Mutations in a nanobody against a stress-response A/B barrel protein

The target is a stress-response A/B barrel domain-containing protein from Microbacteriaceae.

Target sequence: MLIHVVSWKIADAAGPEGQQKIASIVAGLESLVGAVPSIRSLRVGPSVVTGPNHWDLGLVVEFNDEVGLEAYQVHPEHQKVGAQIRLLVSGQAVVDFLV

Starting nanobody, numbered sequentially along the chain: EVQLVESGGGLVQPGRSLTLSCAASGFTLSPFEMTWYRQAPGKQRELVAFIGSRTIIYADSVKGRFTISRDNAKNSIYLQMNSLRPEDTALYYCAAFKEEPGSGDGFKNYWGQGTQVTVSS

Co-folded model of the target and the binder:
């Protein structure tokens, strides 16, 4: 099983514009469940702790293997959501690991 | 200096065509995913077309009318816009995006300043 972990920075995340960005990203990512067959599970949510080392939004996605991850990455619905996310975030960190 | 520069915008009548160009200087486009966005006055910026290494995506509103292409030898991407409609009136931007592991923000992106397209009789 492969675990795909992403964290994002969002400018002014605590303010009303930042909260709208977070809501848009959460909705877009949640819409991928059922649309992208390789997703075994997807969880996304804002950080509940604020601090200099705390990023603003996190995503955890499970796939069977690296083939499932690749199918997700090239999937048109995922790429549409990705293009929208790029408009809204100021940083991204990604880790992919096997369990 | 790193730049993306859009060109080819203008005023055209409905039903006509335009080709937009986006040229990079100071960096090589080929490893980047490229996107055309547009923003009409008073509206949010929206995706028009995307070109990655193996995938091309269009917004539903432009599918069948617009074509994105890449010419790595000219370090450029293009947007061919056919059958233009008044609702295509907007400032059109190109953007380049690449994941960059180990950088502070995890990616590298560049934006152009935009080229205006106005479709009106």
């Amino acid at each position: 099983m492969l675990i795909h972990v992403v964290s994002w920075k969002i400018a002014d995340a605590a303010g009303p514009e930042g909260q709208q960005k977070i809501a848009s990203i959460v909705a877009g990512l949640e819409s991928l469940v059922g649309a992208v067959p390789s997703i075994r599970s997807l969880r996304v949510g804002p950080s509940v702790v604020t601090g200099p080392n705390h990023w603003d939004l996190g995503l955890v996605v499970e796939f069977n293997d690296e083939v499932g991850l690749e199918a997700y990455q090239v999937h048109p619905e995922h790429q549409k959501v990705g293009a929208q996310i790029r408009l809204l975030v100021s940083g991204q960190a990604v880790v992919d690991f096997l369990v | 200096e790193v730049q993306l520069v859009e060109s080819g915008g203008g005023l055209v009548q409905p039903g006509r065509s335009l080709t937009l160009s986006c040229a990079a200087s100071g960096f090589t486009l080929s490893p980047f995913e490229m996107t055309w966005y547009r923003q009409a006055p008073g509206k949010q910026r929206e995706l028009v077309a995307f070109i990655g290494s193996r995938t091309i995506i269009y917004a539903d509103s432009v599918k069948g009318r617009f074509t994105i292409s890449r010419d790595n030898a000219k370090n450029s991407i293009y947007l061919q816009m056919n059958s233009l409609r008044p609702e295509d009136t907007a400032l059109y931007y190109c953007a380049a995006f690449k994941e960059e592991p180990g950088s502070g923000d995890g990616f590298k992106n560049y934006w152009g300043q935009g080229t205006q397209v106005t479709v009106s009789s």

All structures and outcomes here are computational predictions, judged at the binding interface, and none is measured.

Design 1 makes p.Ile57Val in CDR2, where isoleucine rests against target helix residues Pro76, Gln79 and Lys80. The mutation is predicted to strengthen binding. Valine keeps the Pro76 and Lys80 contacts, and its smaller branched side chain may fit the helix more comfortably. This design becomes the parent.

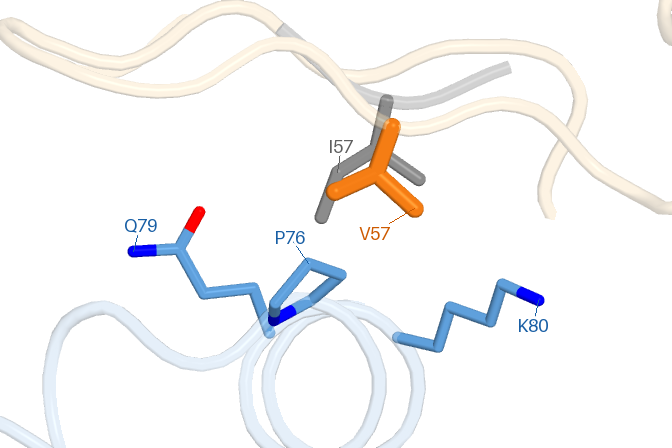
Binder mutation p.Ile57Val, with the old side chain gray, the new one orange, and target Pro76, Gln79 and Lys80 blue. Each close-up shows one of several predicted models, with close polar atoms joined by dashes; the description keeps to bonds found in a majority of the models.

Design 2 pairs p.Thr55Val in CDR2 with p.Phe107Ser in CDR3. The threonine touches target Val74, and the phenylalanine lies across target Val89, Ser90, Gly91 and Gln92. The result is a far looser predicted binder than the parent. No reliable bound arrangement emerges; losing the aromatic ring is a plausible cause, though the mutations are not separated.

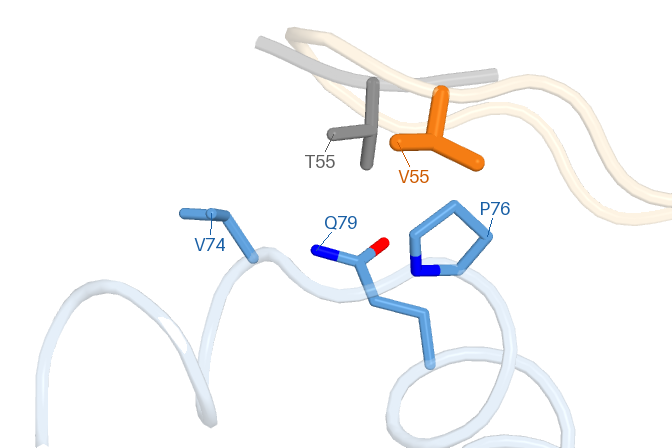
Binder mutation p.Thr55Val with target Val74, Pro76 and Gln79.

Design 3 tries p.Val57Trp, replacing the valine against target Pro76 and Lys80. This variant is expected to be less able to bind. Tryptophan touches both residues, but binder Asp60 loses its salt bridge to target Lys80, suggesting that bulk here disturbs the neighboring charge pair.

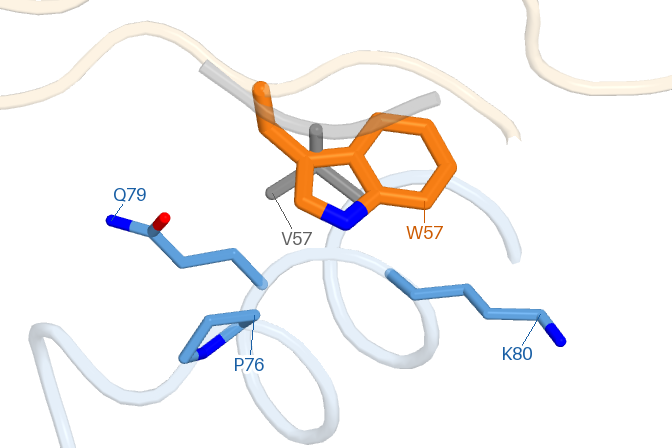
Binder mutation p.Val57Trp with target Pro76, Gln79 and Lys80.

Design 4 combines p.Gly106Pro and p.Phe107Thr. The glycine grazes target Gln92, while the phenylalanine covers target Val89 through Gln92, mostly a strand. Together these CDR3 mutations weaken predicted binding. Proline leans on Gln92, but threonine finds no lasting contact, and binder Asp105 loses its backbone hydrogen bond to Gln92. Either the missing ring or proline's constrained backbone could unsettle the loop.

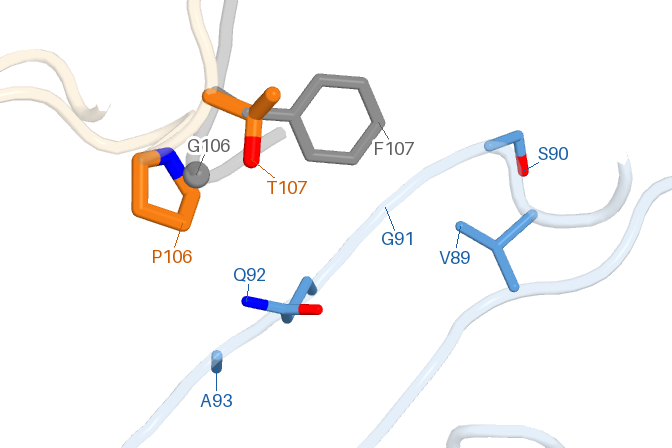
Binder mutations p.Phe107Thr and p.Gly106Pro with target Val89 through Ala93.

Design 5 joins p.Glu33Asp in CDR1 with p.Thr55Val. The glutamate forms a salt bridge with target Arg86, and the threonine meets target Val74. The modelled binder is about as tight as the parent, which is kept. Aspartate preserves the bridge, so charge may matter more than length, while valine only brushes target Val74 and Gln79. Its tolerance here points to p.Phe107Ser as the trouble in design 2.

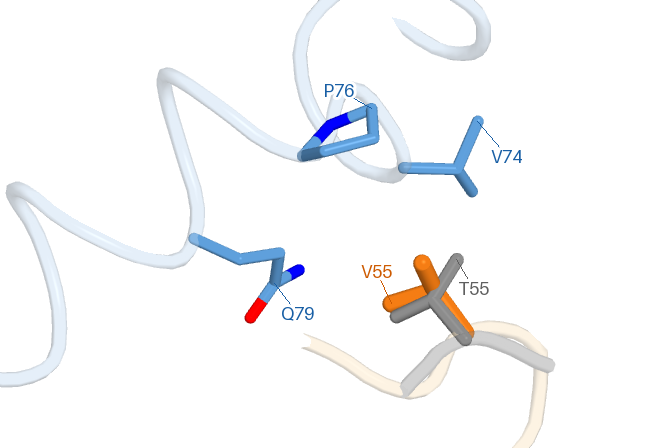
Binder mutation p.Thr55Val with target Val74, Pro76 and Gln79.

Design 6 makes p.Glu99Tyr in CDR3, where the parent's glutamate just reaches target Gln92. The variant is expected to bind about equally well and is not carried forward. Tyrosine only skims target Arg86 and Gln92, probably burying too little of its ring to help.

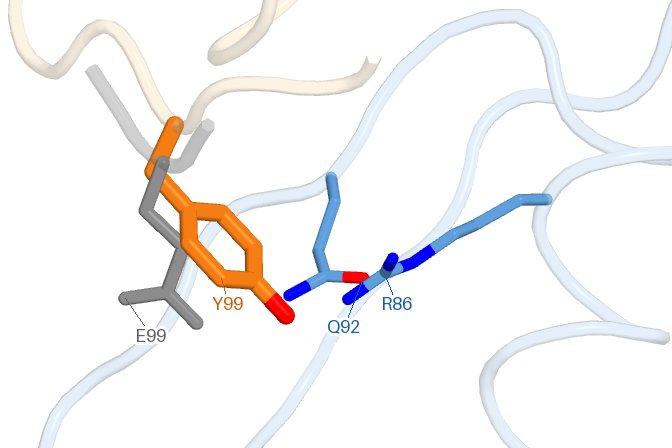
Binder mutation p.Glu99Tyr with target Arg86 and Gln92.

Design 7 carries p.Thr55Ile and p.Asp105Ser. The threonine touches target Val74; the aspartate makes a salt bridge to target Lys9 and a backbone-to-backbone hydrogen bond with target Gln92. The pair leaves predicted binding about as is, and the parent stays. Isoleucine contacts target Val74 and Gln79, while serine keeps only the backbone bond. The bridge may be dispensable, or the added packing may offset its loss.

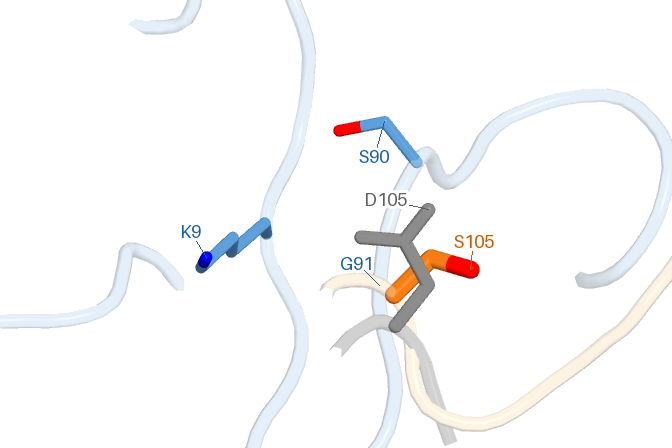
Binder mutation p.Asp105Ser with target Lys9, Ser90 and Gly91.

Design 8 tests p.Asn109Gln in CDR3, where asparagine scarcely meets target Arg86. The resulting binder is computed to be tighter than the parent. Glutamine forms a hydrogen bond to the Arg86 backbone, probably because its extra methylene brings the amide within reach. This becomes the parent, with Val57 retained.

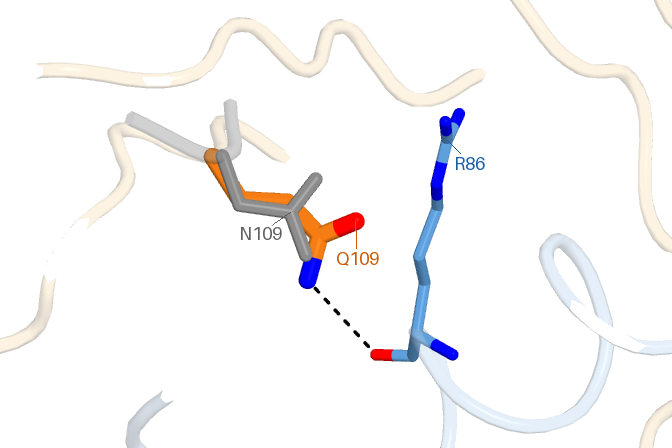
Binder mutation p.Asn109Gln with target Arg86.

Design 9 introduces p.Phe97Trp and p.Gly104Pro in CDR3. The phenylalanine lies against target Arg86, and the glycine lightly touches target Lys9 and Trp55. This variant is expected to be better able to bind. The contact partners are unchanged, so they do not explain the gain. A broader ring may cover the arginine better, or proline may stiffen the loop. Both mutations pass into the new parent.

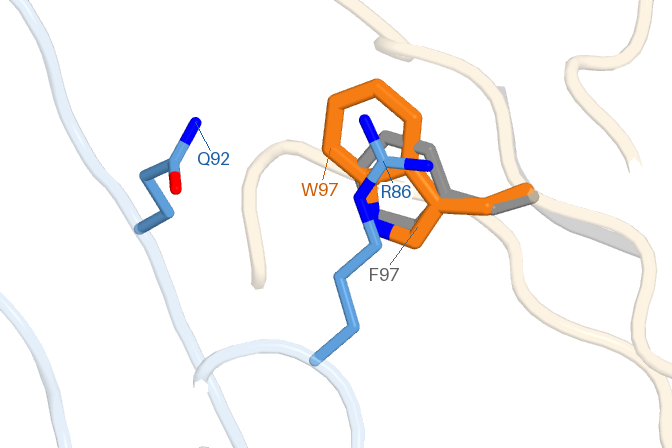
Binder mutation p.Phe97Trp with target Arg86 and Gln92.

Design 10 combines p.Tyr58Trp in CDR2 with p.Gly106Ile, at residues that graze target Lys80 and Gln92, respectively. These mutations greatly weaken predicted binding. The binder cannot be placed with confidence, so there are no contacts to interpret. Added bulk at either site could be responsible.

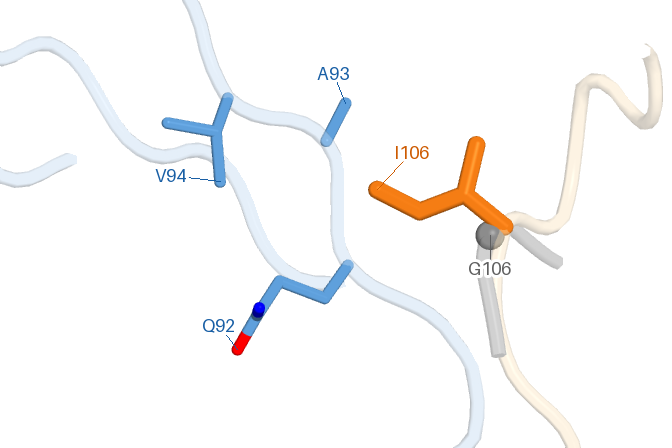
Binder mutation p.Gly106Ile with target Gln92, Ala93 and Val94.

Design 11 makes p.Arg54Met in CDR2 alongside p.Gln109Trp. The arginine forms a salt bridge with target Glu70, and the glutamine bonds to the backbone of target Arg86. The modelled binder is far looser than the parent. Methionine has no stable contact, and tryptophan rests on Arg86 without the hydrogen bond. Binder Thr55 rearranges its helix contacts, while binder Arg45 and Val57 lose the parent's packing against target Leu87 and Gln79, respectively. Removing both polar links may shift how the nanobody sits.

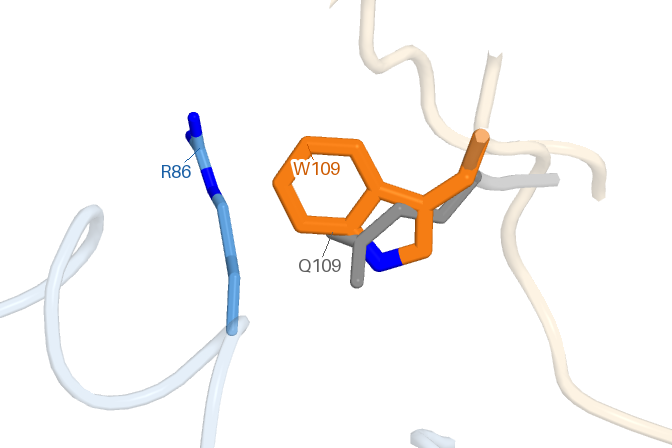
Binder mutation p.Gln109Trp with target Arg86.

Design 12 takes p.Glu33Asp alone, shortening the acid paired with target Arg86. The variant is expected to be about as able to bind, and the parent is retained. Aspartate keeps the salt bridge and adds packing against Arg86, which may compensate for binder Gln109 losing its hydrogen bond.

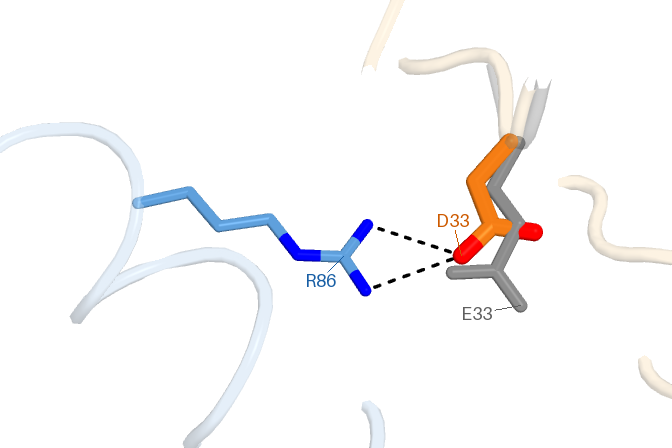
Binder mutation p.Glu33Asp with target Arg86.

Design 13 exchanges aromatics through p.Trp97Tyr and p.Phe107Trp. The old rings cover target Arg86 and target Val89 through Gln92, respectively. The two mutations sharply weaken computed binding. Tyrosine still meets Arg86 and the new tryptophan misses only target Ser90, but binder Glu33 and Gln109 both lose their polar links to Arg86. Ring shape seems to matter at one or both sites.

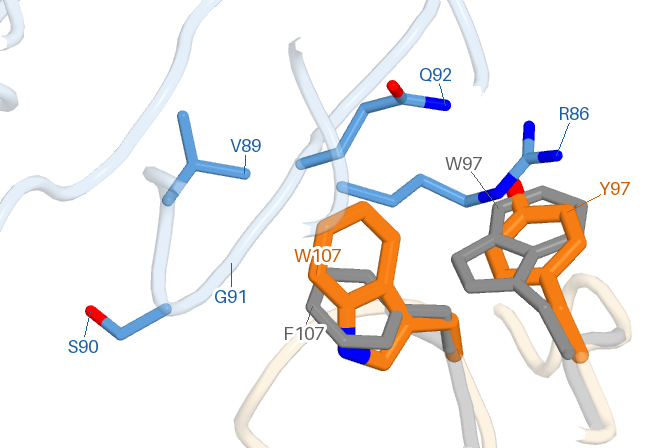
Binder mutations p.Phe107Trp and p.Trp97Tyr with target Arg86 and Val89 through Gln92.

Design 14 tests p.Thr35Ile in CDR1, where threonine makes faint contact with target Ala83. The result is a much looser predicted binder than the parent. Isoleucine now presses against target Arg86, a contact that does not itself explain the drop. It may crowd the arginine or deprive it of a polar neighbor.

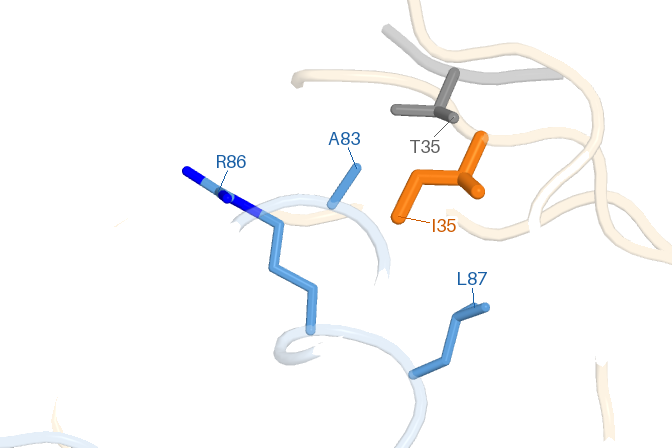
Binder mutation p.Thr35Ile with target Ala83, Arg86 and Leu87.

Design 15 pairs p.Thr55Ile with p.Gly106Leu. The threonine sits against target Val74, and the glycine brushes target Gln92. This variant is expected to be far less able to bind. Isoleucine moves to target Pro76 and Gln79, leucine contacts target Gln92 and Ala93, and binder Asp105 reaches target Gly91, yet binder Gln109 loses its hydrogen bond. Since Ile55 is tolerated in design 7, the likelier cause is that CDR3 needs glycine's small size or flexibility at 106.

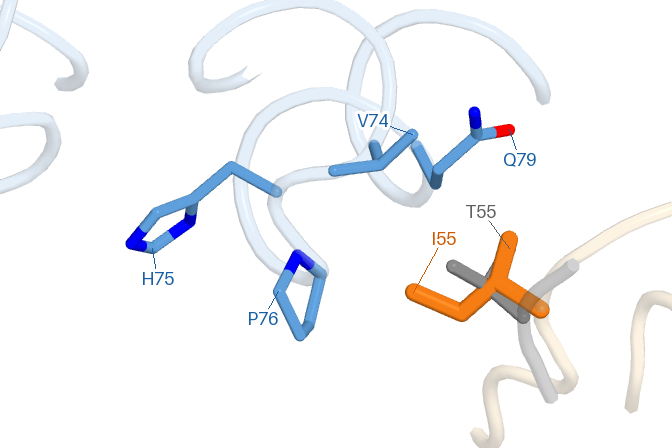
Binder mutation p.Thr55Ile with target Val74, His75, Pro76 and Gln79.

Design 16 combines p.Phe50Ser in CDR2 with p.Trp97Glu, replacing rings that lie on target Gln79 and Arg86, respectively. These mutations are predicted to weaken binding greatly. Serine makes no consistent contact, while glutamate touches Arg86 and forms a salt bridge with it. Binder Asp105, Phe107 and Gln109 lose their respective links to target Lys9, Ser90 and Arg86. The new charge pair apparently cannot replace the two aromatic surfaces.

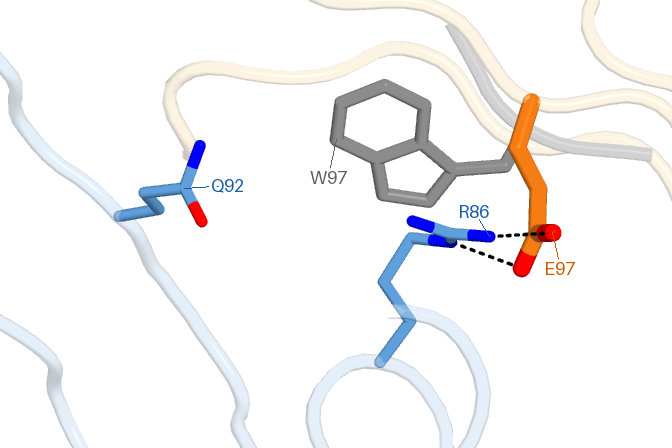
Binder mutation p.Trp97Glu with target Arg86 and Gln92.

Design 17 makes p.Trp97Gln alone, replacing the indole against target Arg86. The computed binder is far looser than the parent. Glutamine still contacts Arg86, and binder Asp105 gains contact with target Gly91. Touching the arginine thus seems insufficient; a broad ring capable of a cation–π interaction probably matters.

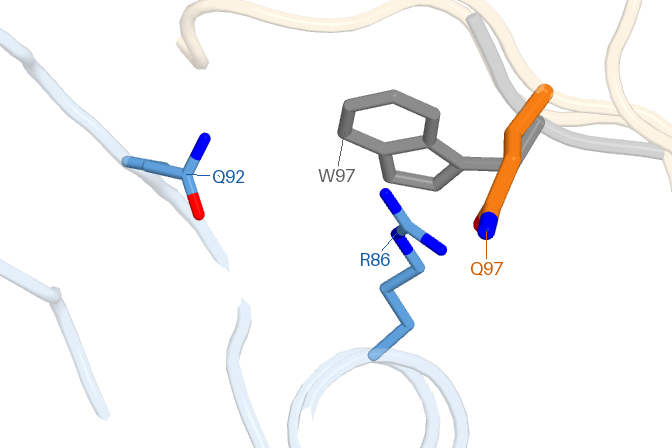
Binder mutation p.Trp97Gln with target Arg86 and Gln92.

The best overall is design 9, carrying p.Ile57Val, p.Phe97Trp, p.Gly104Pro and p.Asn109Gln. It is predicted to bind far better than the starting nanobody, with moderate confidence in the modelled interface.

Final sequence: EVQLVESGGGLVQPGRSLTLSCAASGFTLSPFEMTWYRQAPGKQRELVAFIGSRTIVYADSVKGRFTISRDNAKNSIYLQMNSLRPEDTALYYCAAWKEEPGSPDGFKQYWGQGTQVTVSS

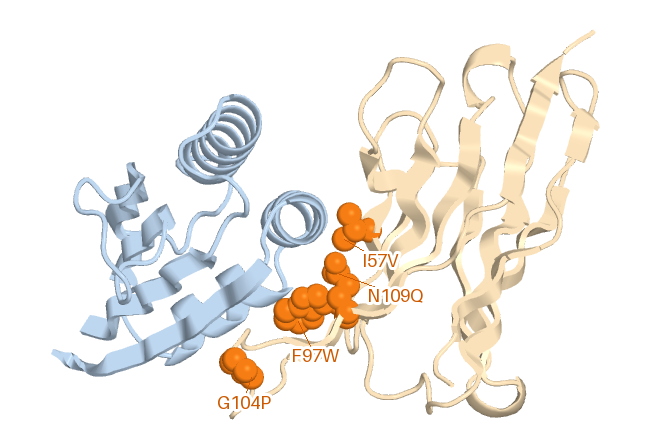
The whole final complex, with the target pale blue, the binder pale orange and side chains that differ from the start as orange spheres.

The predictions favor a binder organized around target Arg86, with tryptophan at binder position 97 to cover it, either acid at 33 to pair with its charge, and glutamine at 109 to reach its backbone. Along the target strand, they favor binder Phe107 beside Gly106, although those positions are changed only in paired mutations. Binder position 105 bonds to target Gln92 through its backbone and may not need a charge, while the separate contribution of binder Pro104 is unknown.

Against target Pro76, Gln79 and Lys80, a compact valine at binder position 57 is preferred, and position 55 appears more permissive. The model also retains binder Phe50 on target Gln79, framework Tyr37, Arg45, Leu47 and Trp111 around target Ala83 and Leu87, and salt bridges from binder Arg54 and Asp60 to target Glu70 and Lys80, though none of these is tested alone. The predictions argue against extra bulk at binder positions 35, 57 and probably 106, against trading interface rings for polar side chains, and against packing gained at the expense of several existing polar links.